Researcher: The target is a DUF2288 domain-containing protein from an unclassified cyanobacterium: MSDLKTQLQEQIAEIDWKDLIPHAQRDVIIVVHDNLDLIEVANAIALNDTKTIENLISEQLIQKPNTEQLSQWNSQPTTQFQTVIVQPFVLIKNCQ

The starting nanobody, numbered sequentially along its chain, is: QVQLQESGGGLVQAGGSLRLSCAASGSNILRYSMDWDRQAPGKQRELVATITYDGSTNYADSVKGRFTISRDNAKNTVYLQMNSLKPEDTAVYYCNARFSLGDGTLLEYWGQGTQVTVSS

Computed backbone of the complex, before any changes:
């Protein structure tokens, strides 16, 4: 169905928060809800599936990092996230 | 899908006031930053005012102190209160909703515009 999903899957990496801080400083991080498949969200964004993206935002299934999350992660900078890049955005999800 | 409908424009004498409304439908605007832009005949569209989802505001220098942007998330509506109007404020005013991160915009919607005419 999508060579794009395969390329996104190959990109997934577990990244420490300390290495994500530059992206947070540029305000490009999208936090993906733990119950969602990171690749499905990344694919929707890469394909500009605005209806899917709109629903994800309205249900708070994707969000910008909030102040409490940033404070917690800054205090524990070795916290790991599954990470994928869909330029210019950096999508992160808690490792399970 | 978010749809935006402006209202409240019209003809007003210099020194007067108008309140523009931008009603959103289709989805709530809770997570969106909202802008008012304007375009006078023969000129480029310019940003007038911004209100972010967290309530922070920013204004063009030409309107600072005279215009106030506000949002009422419960009514899914954004307002522009325009006081001390000048003929230079004559333009079509557009409402815009954006979900943006850094330099990127994930979603963006525009209204159809409402005419404001300020006579001397």
């Amino acid at each position: 169905m999508s060579d794009l999903k395969t390329q996104l899957q190959e990109q997934i990496a577990e990244i420490d928060w300390k290495d994500l801080i530059p992206h947070a400083q540029r305000d490009v991080i999208i936090v993906v809800h733990d119950n969602l498949d990171l690749i499905e969200v990344a694919n929707a964004i890469a394909l500009n599936d605005t209806k899917t993206i709109e629903n994800l935002i309205s249900e708070q299934l994707i969000q910008k990092p909030n102040t409490e999350q940033l404070s917690q992660w800054n205090s524990q900078p070795t916290t790991q996230f599954q990470t994928v890049i869909v330029q210019p955005f950096v999508l992160i999800k808690n490792c399970q | 899908q978010v749809q935006l409908q402006e209202s409240g424009g019209g003809l007003v004498q210099a020194g007067g006031s108008l309140r523009l409304s931008c009603a959103a439908s289709g989805s709530n605007i809770l997570r969106y930053s909202m802008d008012w832009d304007r375009q006078a005949p023969g000129k480029q569209r310019e940003l007038v005012a911004t209100i972010t989802y967290d309530g922070s505001t920013n204004y063009a220098d030409s309107v600072k102190g005279r215009f106030t942007i506000s949002r009422d998330n419960a009514k899914n509506t954004v307002y522009l209160q325009m006081n001390s109007l000048k003929p230079e404020d004559t333009a079509v005013y557009y409402c815009n909703a954006r979900f943006s991160l850094g330099d990127g915009t994930l979603l963006e919607y525009w209204g159809q515009g409402t005419q404001v005419t300020v006579s001397s």

Modeller: All structures and binding outcomes here are computed predictions, not measurements.

Researcher: What does L107K do? The binder's L107, in CDR3, rests against target T50, I53, E54 and I57.

Modeller: The variant is inferior by the score to the starting design, which remains the template. Lysine hydrogen-bonds to target N48 and T50 and still touches I53 and I57. Those bonds probably do not repay placing a charge against a partly greasy helix face.

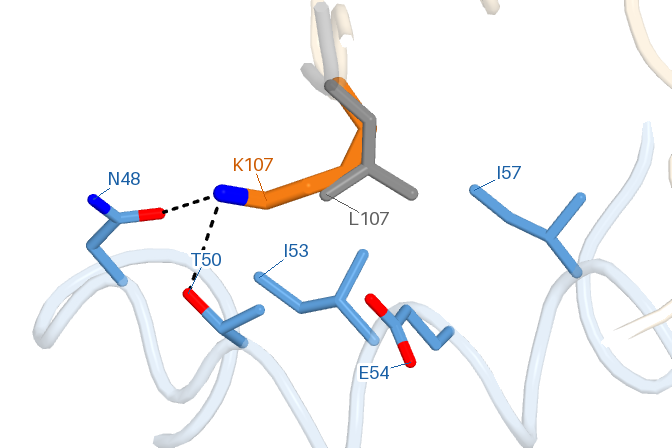
L107K beside target N48, T50, I53, E54 and I57, with the old side chain gray, the new one orange and target residues blue. These views use one predicted model apiece and draw its polar contacts as dashes; a bond that most other predictions lack is treated as absent in the text.

Researcher: And T105I/L106V in CDR3? T105 grazes target F89, while L106 nestles against target I45, I53 and F89.

Modeller: By the score it is far inferior, and no reliable pose emerges. Valine may be too short to reach that hydrophobic cluster, but either edit could be responsible.

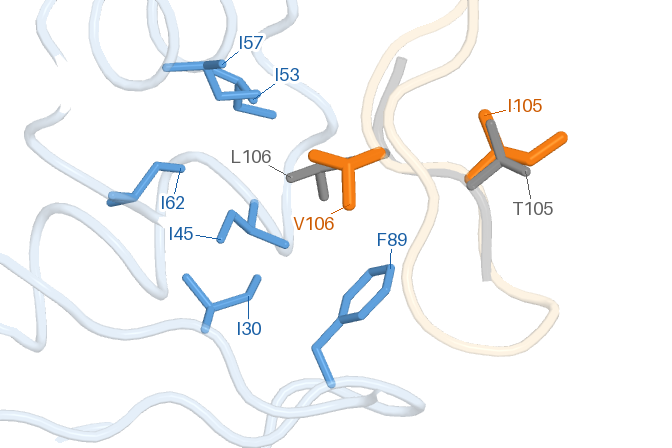
T105I/L106V near target I45, I53 and F89.

Researcher: F99P/L106M changes that leucine along with CDR3's F99, which lies against target I57.

Modeller: This pair is also far inferior, with no dependable placement. Proline removes an aromatic ring and constrains the backbone, while methionine is more flexible than leucine. Either might unsettle the loop.

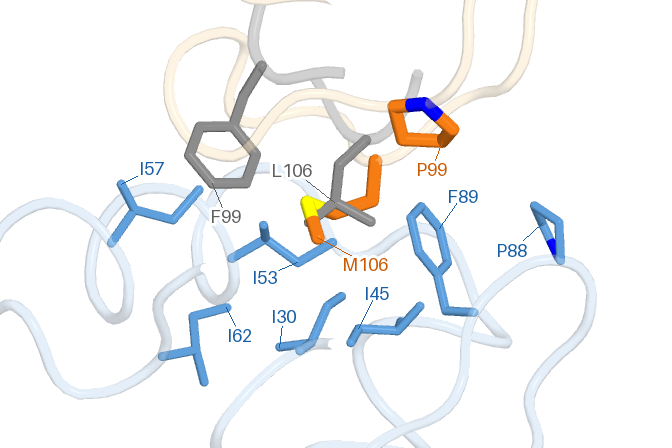
F99P/L106M near target I53, I57 and F89.

Researcher: What about Y32N/L101R? Y32 in CDR1 brushes target E54, and L101 in CDR3 sits among target V28, I30, K64 and F89.

Modeller: The score puts it far below the template, and the binding mode is uncertain. Arginine seems ill suited to a hydrophobic patch bordered by a lysine, though losing the tyrosine could matter too.

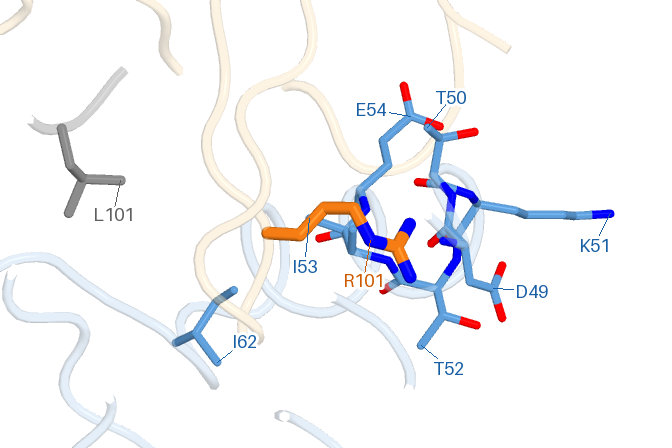
L101R, with the variant laid onto the earlier design's pose, near target T50, I53 and E54.

Researcher: How does G102W fare? The backbone of this CDR3 glycine hydrogen-bonds with target D27.

Modeller: It is far inferior by the score and yields no convincing complex. The close backbone pairing may need glycine's small size or its freedom to bend.

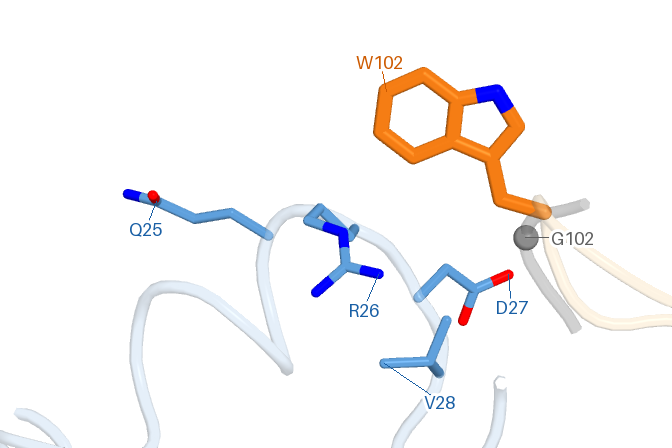
G102W beside target R26, D27 and V28.

Researcher: And S27A in the binder's CDR1, where serine only skims target E54 and S58?

Modeller: The score is essentially unchanged, so the template keeps serine. Alanine makes no lasting contact, and the backbone bond from binder Q1 to target E54 disappears. Neither seems to matter much here.

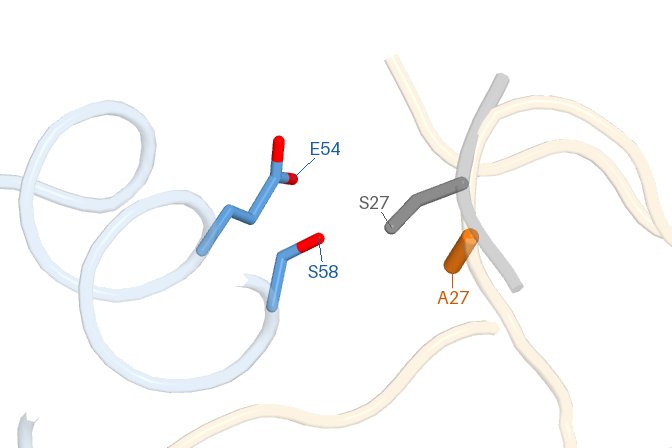
S27A near target E54 and S58.

Researcher: L107F puts a ring where leucine meets target T50, I53, E54 and I57. What follows?

Modeller: A far inferior variant, without a trustworthy pose. Phenylalanine is hydrophobic too, so its greater bulk or flat shape is the likelier problem.

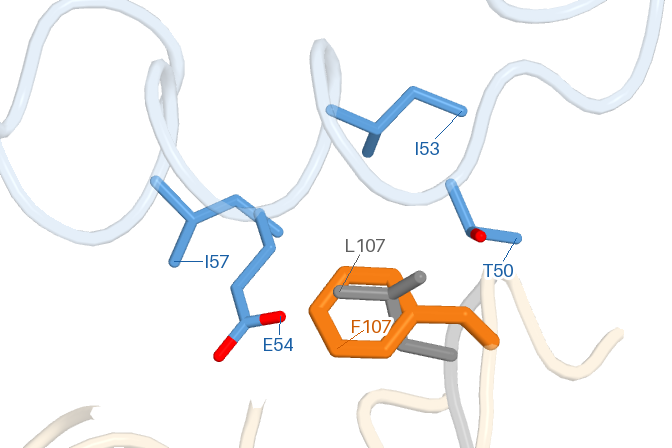
L107F beside target T50, I53, E54 and I57.

Researcher: What of R31Y in CDR1? Arginine leans on target I57 and Q60 and hydrogen-bonds to the latter.

Modeller: This one is superior by the score and becomes the template. Tyrosine touches both residues without that hydrogen bond, and binder Q1 gains a bond to target T50. An uncharged ring may cover I57 better than arginine does.

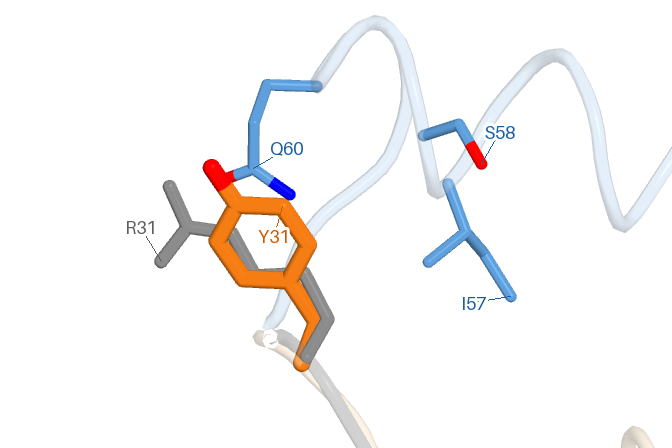
R31Y beside target I57, S58 and Q60.

Researcher: Next door, Y32W enlarges the tyrosine that brushes target E54.

Modeller: The result is far inferior to the new template, and no pose is credible. So slight a contact does not explain this; perhaps the ring helps shape the binder's own loops.

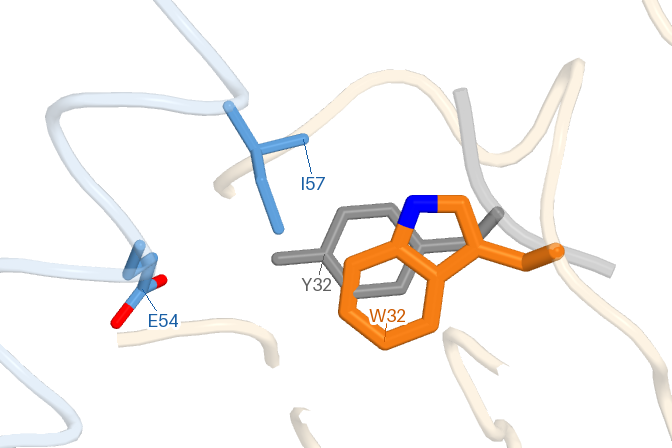
Y32W near target E54 and I57.

Researcher: Does L107I make a difference? It rebranches the leucine lying on target T50, I53, E54 and I57.

Modeller: By the score, it is inferior. Isoleucine keeps the other contacts but loses target I57. Binder Y31 gains a hydrogen bond to target Q60, while binder Q1 and S27 lose theirs to target T50 and S58. Leucine's shape apparently spans this helix best among the residues tried.

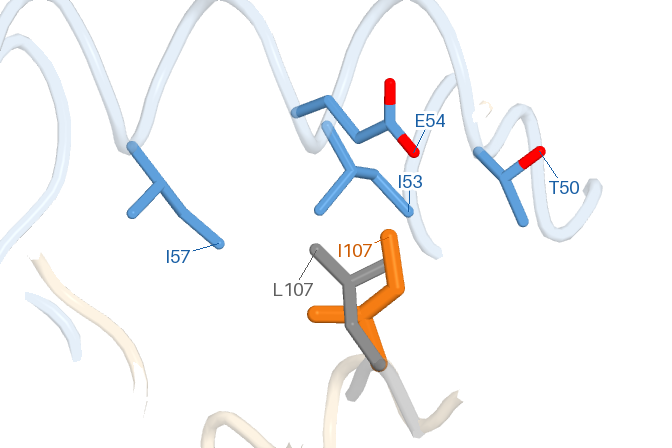
L107I beside target T50, I53, E54 and I57.

Researcher: And Y31R/G104L? Y31 covers target I57 and Q60, and G104 in CDR3 just reaches target P88 and F89.

Modeller: It comes out far inferior, with no settled pose. Arginine at 31 allowed a pose in the starting design, so suspicion falls on replacing the glycine, although that edit is not tested alone.

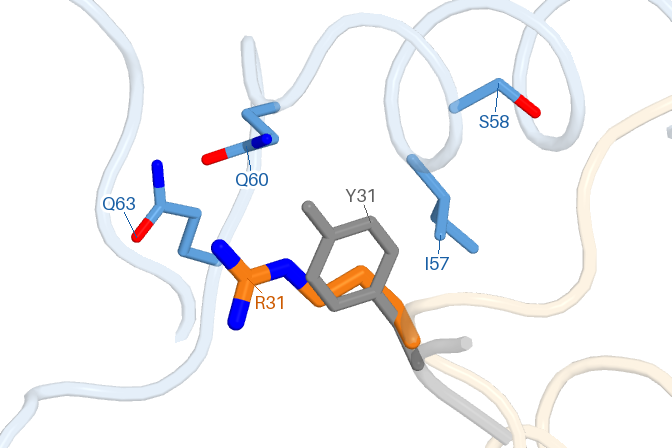
Y31R near target I57, Q60 and Q63.

Researcher: Y32F/G104V alters that same glycine and removes the hydroxyl from the tyrosine near target E54.

Modeller: Again the score is far inferior. Binder F32 now meets target I57 and V104 meets target F89, but binder Y31 trades target I57 for Q63, and the hydrogen bonds to target T50 and S58 go. The new packing may displace CDR1; which edit is responsible is unclear.

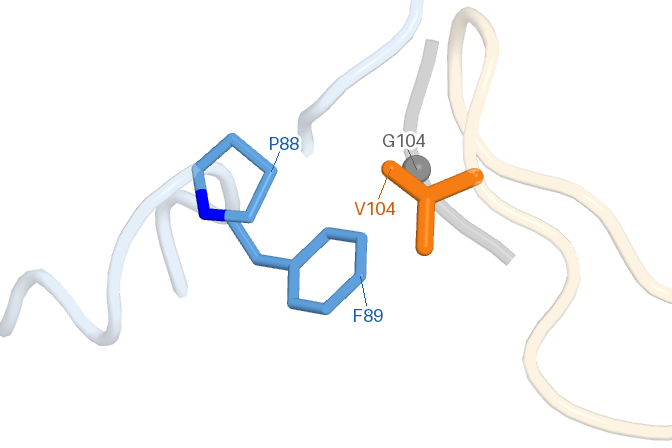
G104V beside target P88 and F89.

Researcher: What happens with L101F/Y109W? L101 contacts target V28, I30, K64 and F89, and CDR3's Y109 lies against target E54 and hydrogen-bonds to it.

Modeller: The variant is far inferior by the score and cannot be placed reliably. Both side chains grow, and tryptophan lacks the hydroxyl suited to bonding with E54. This pair cannot separate those effects.

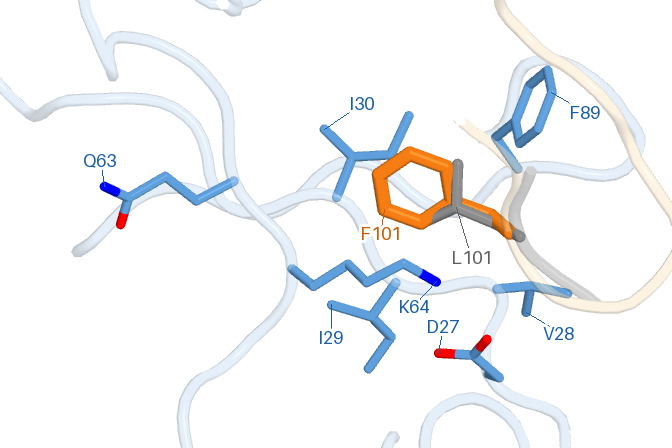
L101F among target V28, I30, K64 and F89.

Researcher: And F99Y, where phenylalanine currently touches target I57 and K64?

Modeller: The score rates it superior, so it joins R31Y in the template. Tyrosine keeps both contacts, while binder Q1 loses its bond to target T50. The contacts do not explain the gain, though a hydroxyl might suit a partly exposed site.

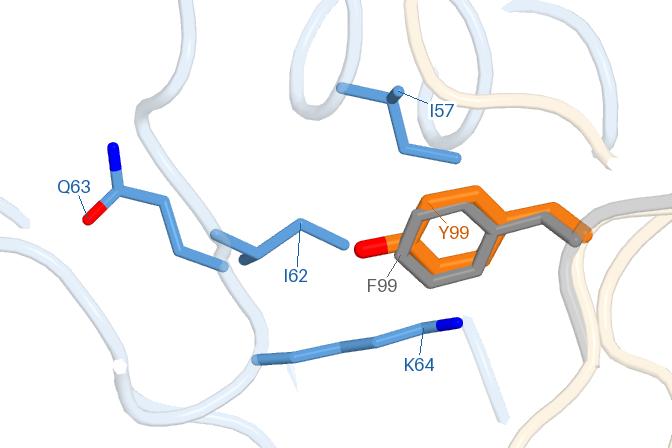
F99Y beside target I57 and K64.

Researcher: How does Y32W behave on this template, where Y32 grazes target E54 and I57?

Modeller: It is far inferior here too. Tryptophan makes no steady target contact, binder Y31 comes away from target I57 and Q60, and binder S27 loses its bond to target S58. The larger ring probably disturbs how CDR1 sits.

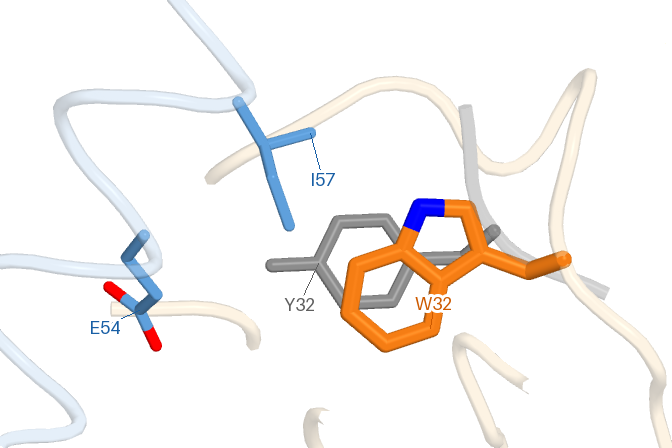
Y32W near target E54 and I57.

Researcher: Consider S27K/Y109R. Binder S27 hydrogen-bonds to target S58, and Y109 to target E54.

Modeller: That pair is inferior by the score. Lysine lies along target E54 and S58 and bonds to N55, and arginine forms a salt bridge with E54. However, binder L107 loses target I53. Exposed polar contacts may be poor compensation for that hydrophobic packing.

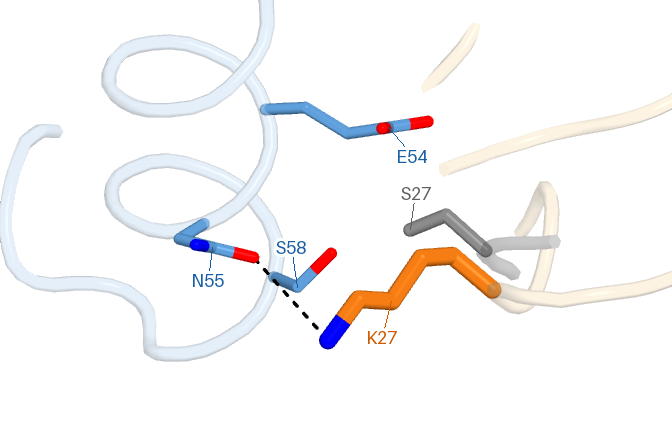
S27K beside target E54, N55 and S58.

Researcher: What about R98H/L101F in CDR3? R98 has no stable target contact, and L101 sits on target V28, I30, K64 and F89.

Modeller: The variant is superior by the score and becomes the template. H98 makes no steady contact either, while F101 keeps leucine's partners and adds target D27. Binder G102 gains a backbone bond to D27, D103 reaches target P88, and L106 reaches target I30. The ring may fill the patch better, or histidine may reshape the loop; neither edit is isolated. Phenylalanine can evidently be accommodated, which casts suspicion on Y109W in the earlier pair, although the template also differed.

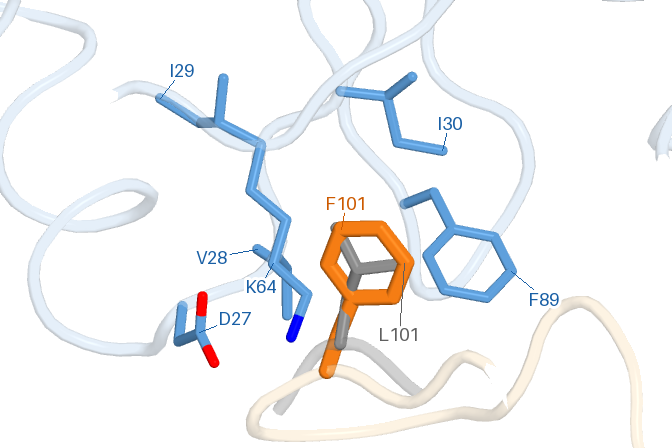
L101F among target D27, V28, I30, K64 and F89.

Researcher: Which design is best overall?

Modeller: This latest one, carrying R31Y/R98H/F99Y/L101F. It is far superior to the start by the score, with a confidently predicted interface: QVQLQESGGGLVQAGGSLRLSCAASGSNILYYSMDWDRQAPGKQRELVATITYDGSTNYADSVKGRFTISRDNAKNTVYLQMNSLKPEDTAVYYCNAHYSFGDGTLLEYWGQGTQVTVSS

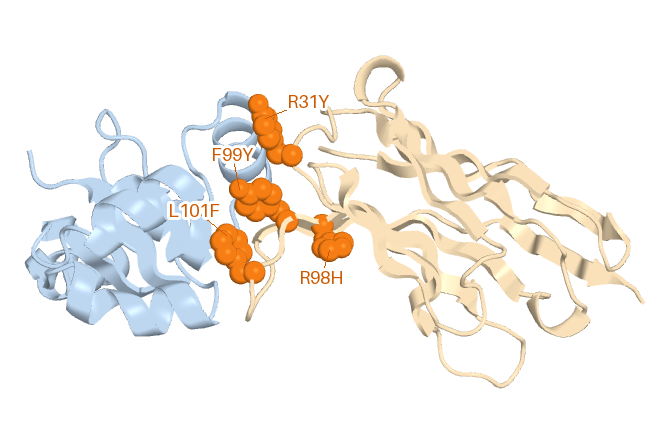
The whole final complex, with the target pale blue, the binder pale orange and side chains that differ from the start as orange spheres.

Researcher: So what does this target want from a binder?

Modeller: The predictions favor a CDR3 that covers its hydrophobic surface with well-fitted side chains. Binder F101, chosen alongside H98, lies on target V28, I30 and F89. Leucine at 106 meets target I30, I45, I53 and F89, and leucine at 107 spans the helix from T50 to I57. Tyrosines at binder 31 and 99 are preferred against target I57.

Hydrogen bonds surround that packing: the binder's S100 backbone to target K64, its G102 backbone to target D27, and its Y109 and the backbone of Q1 and V2 to target E54. Binder position 27 appears to tolerate alanine.

The predictions argue against tryptophan at binder 32 or 102, and against lysine, phenylalanine or isoleucine at 107. Keeping G104, L106 and Y109 also looks prudent, though these were only changed in pairs. Added hydrogen bonds or a salt bridge do not improve the score in the variants that give up hydrophobic packing.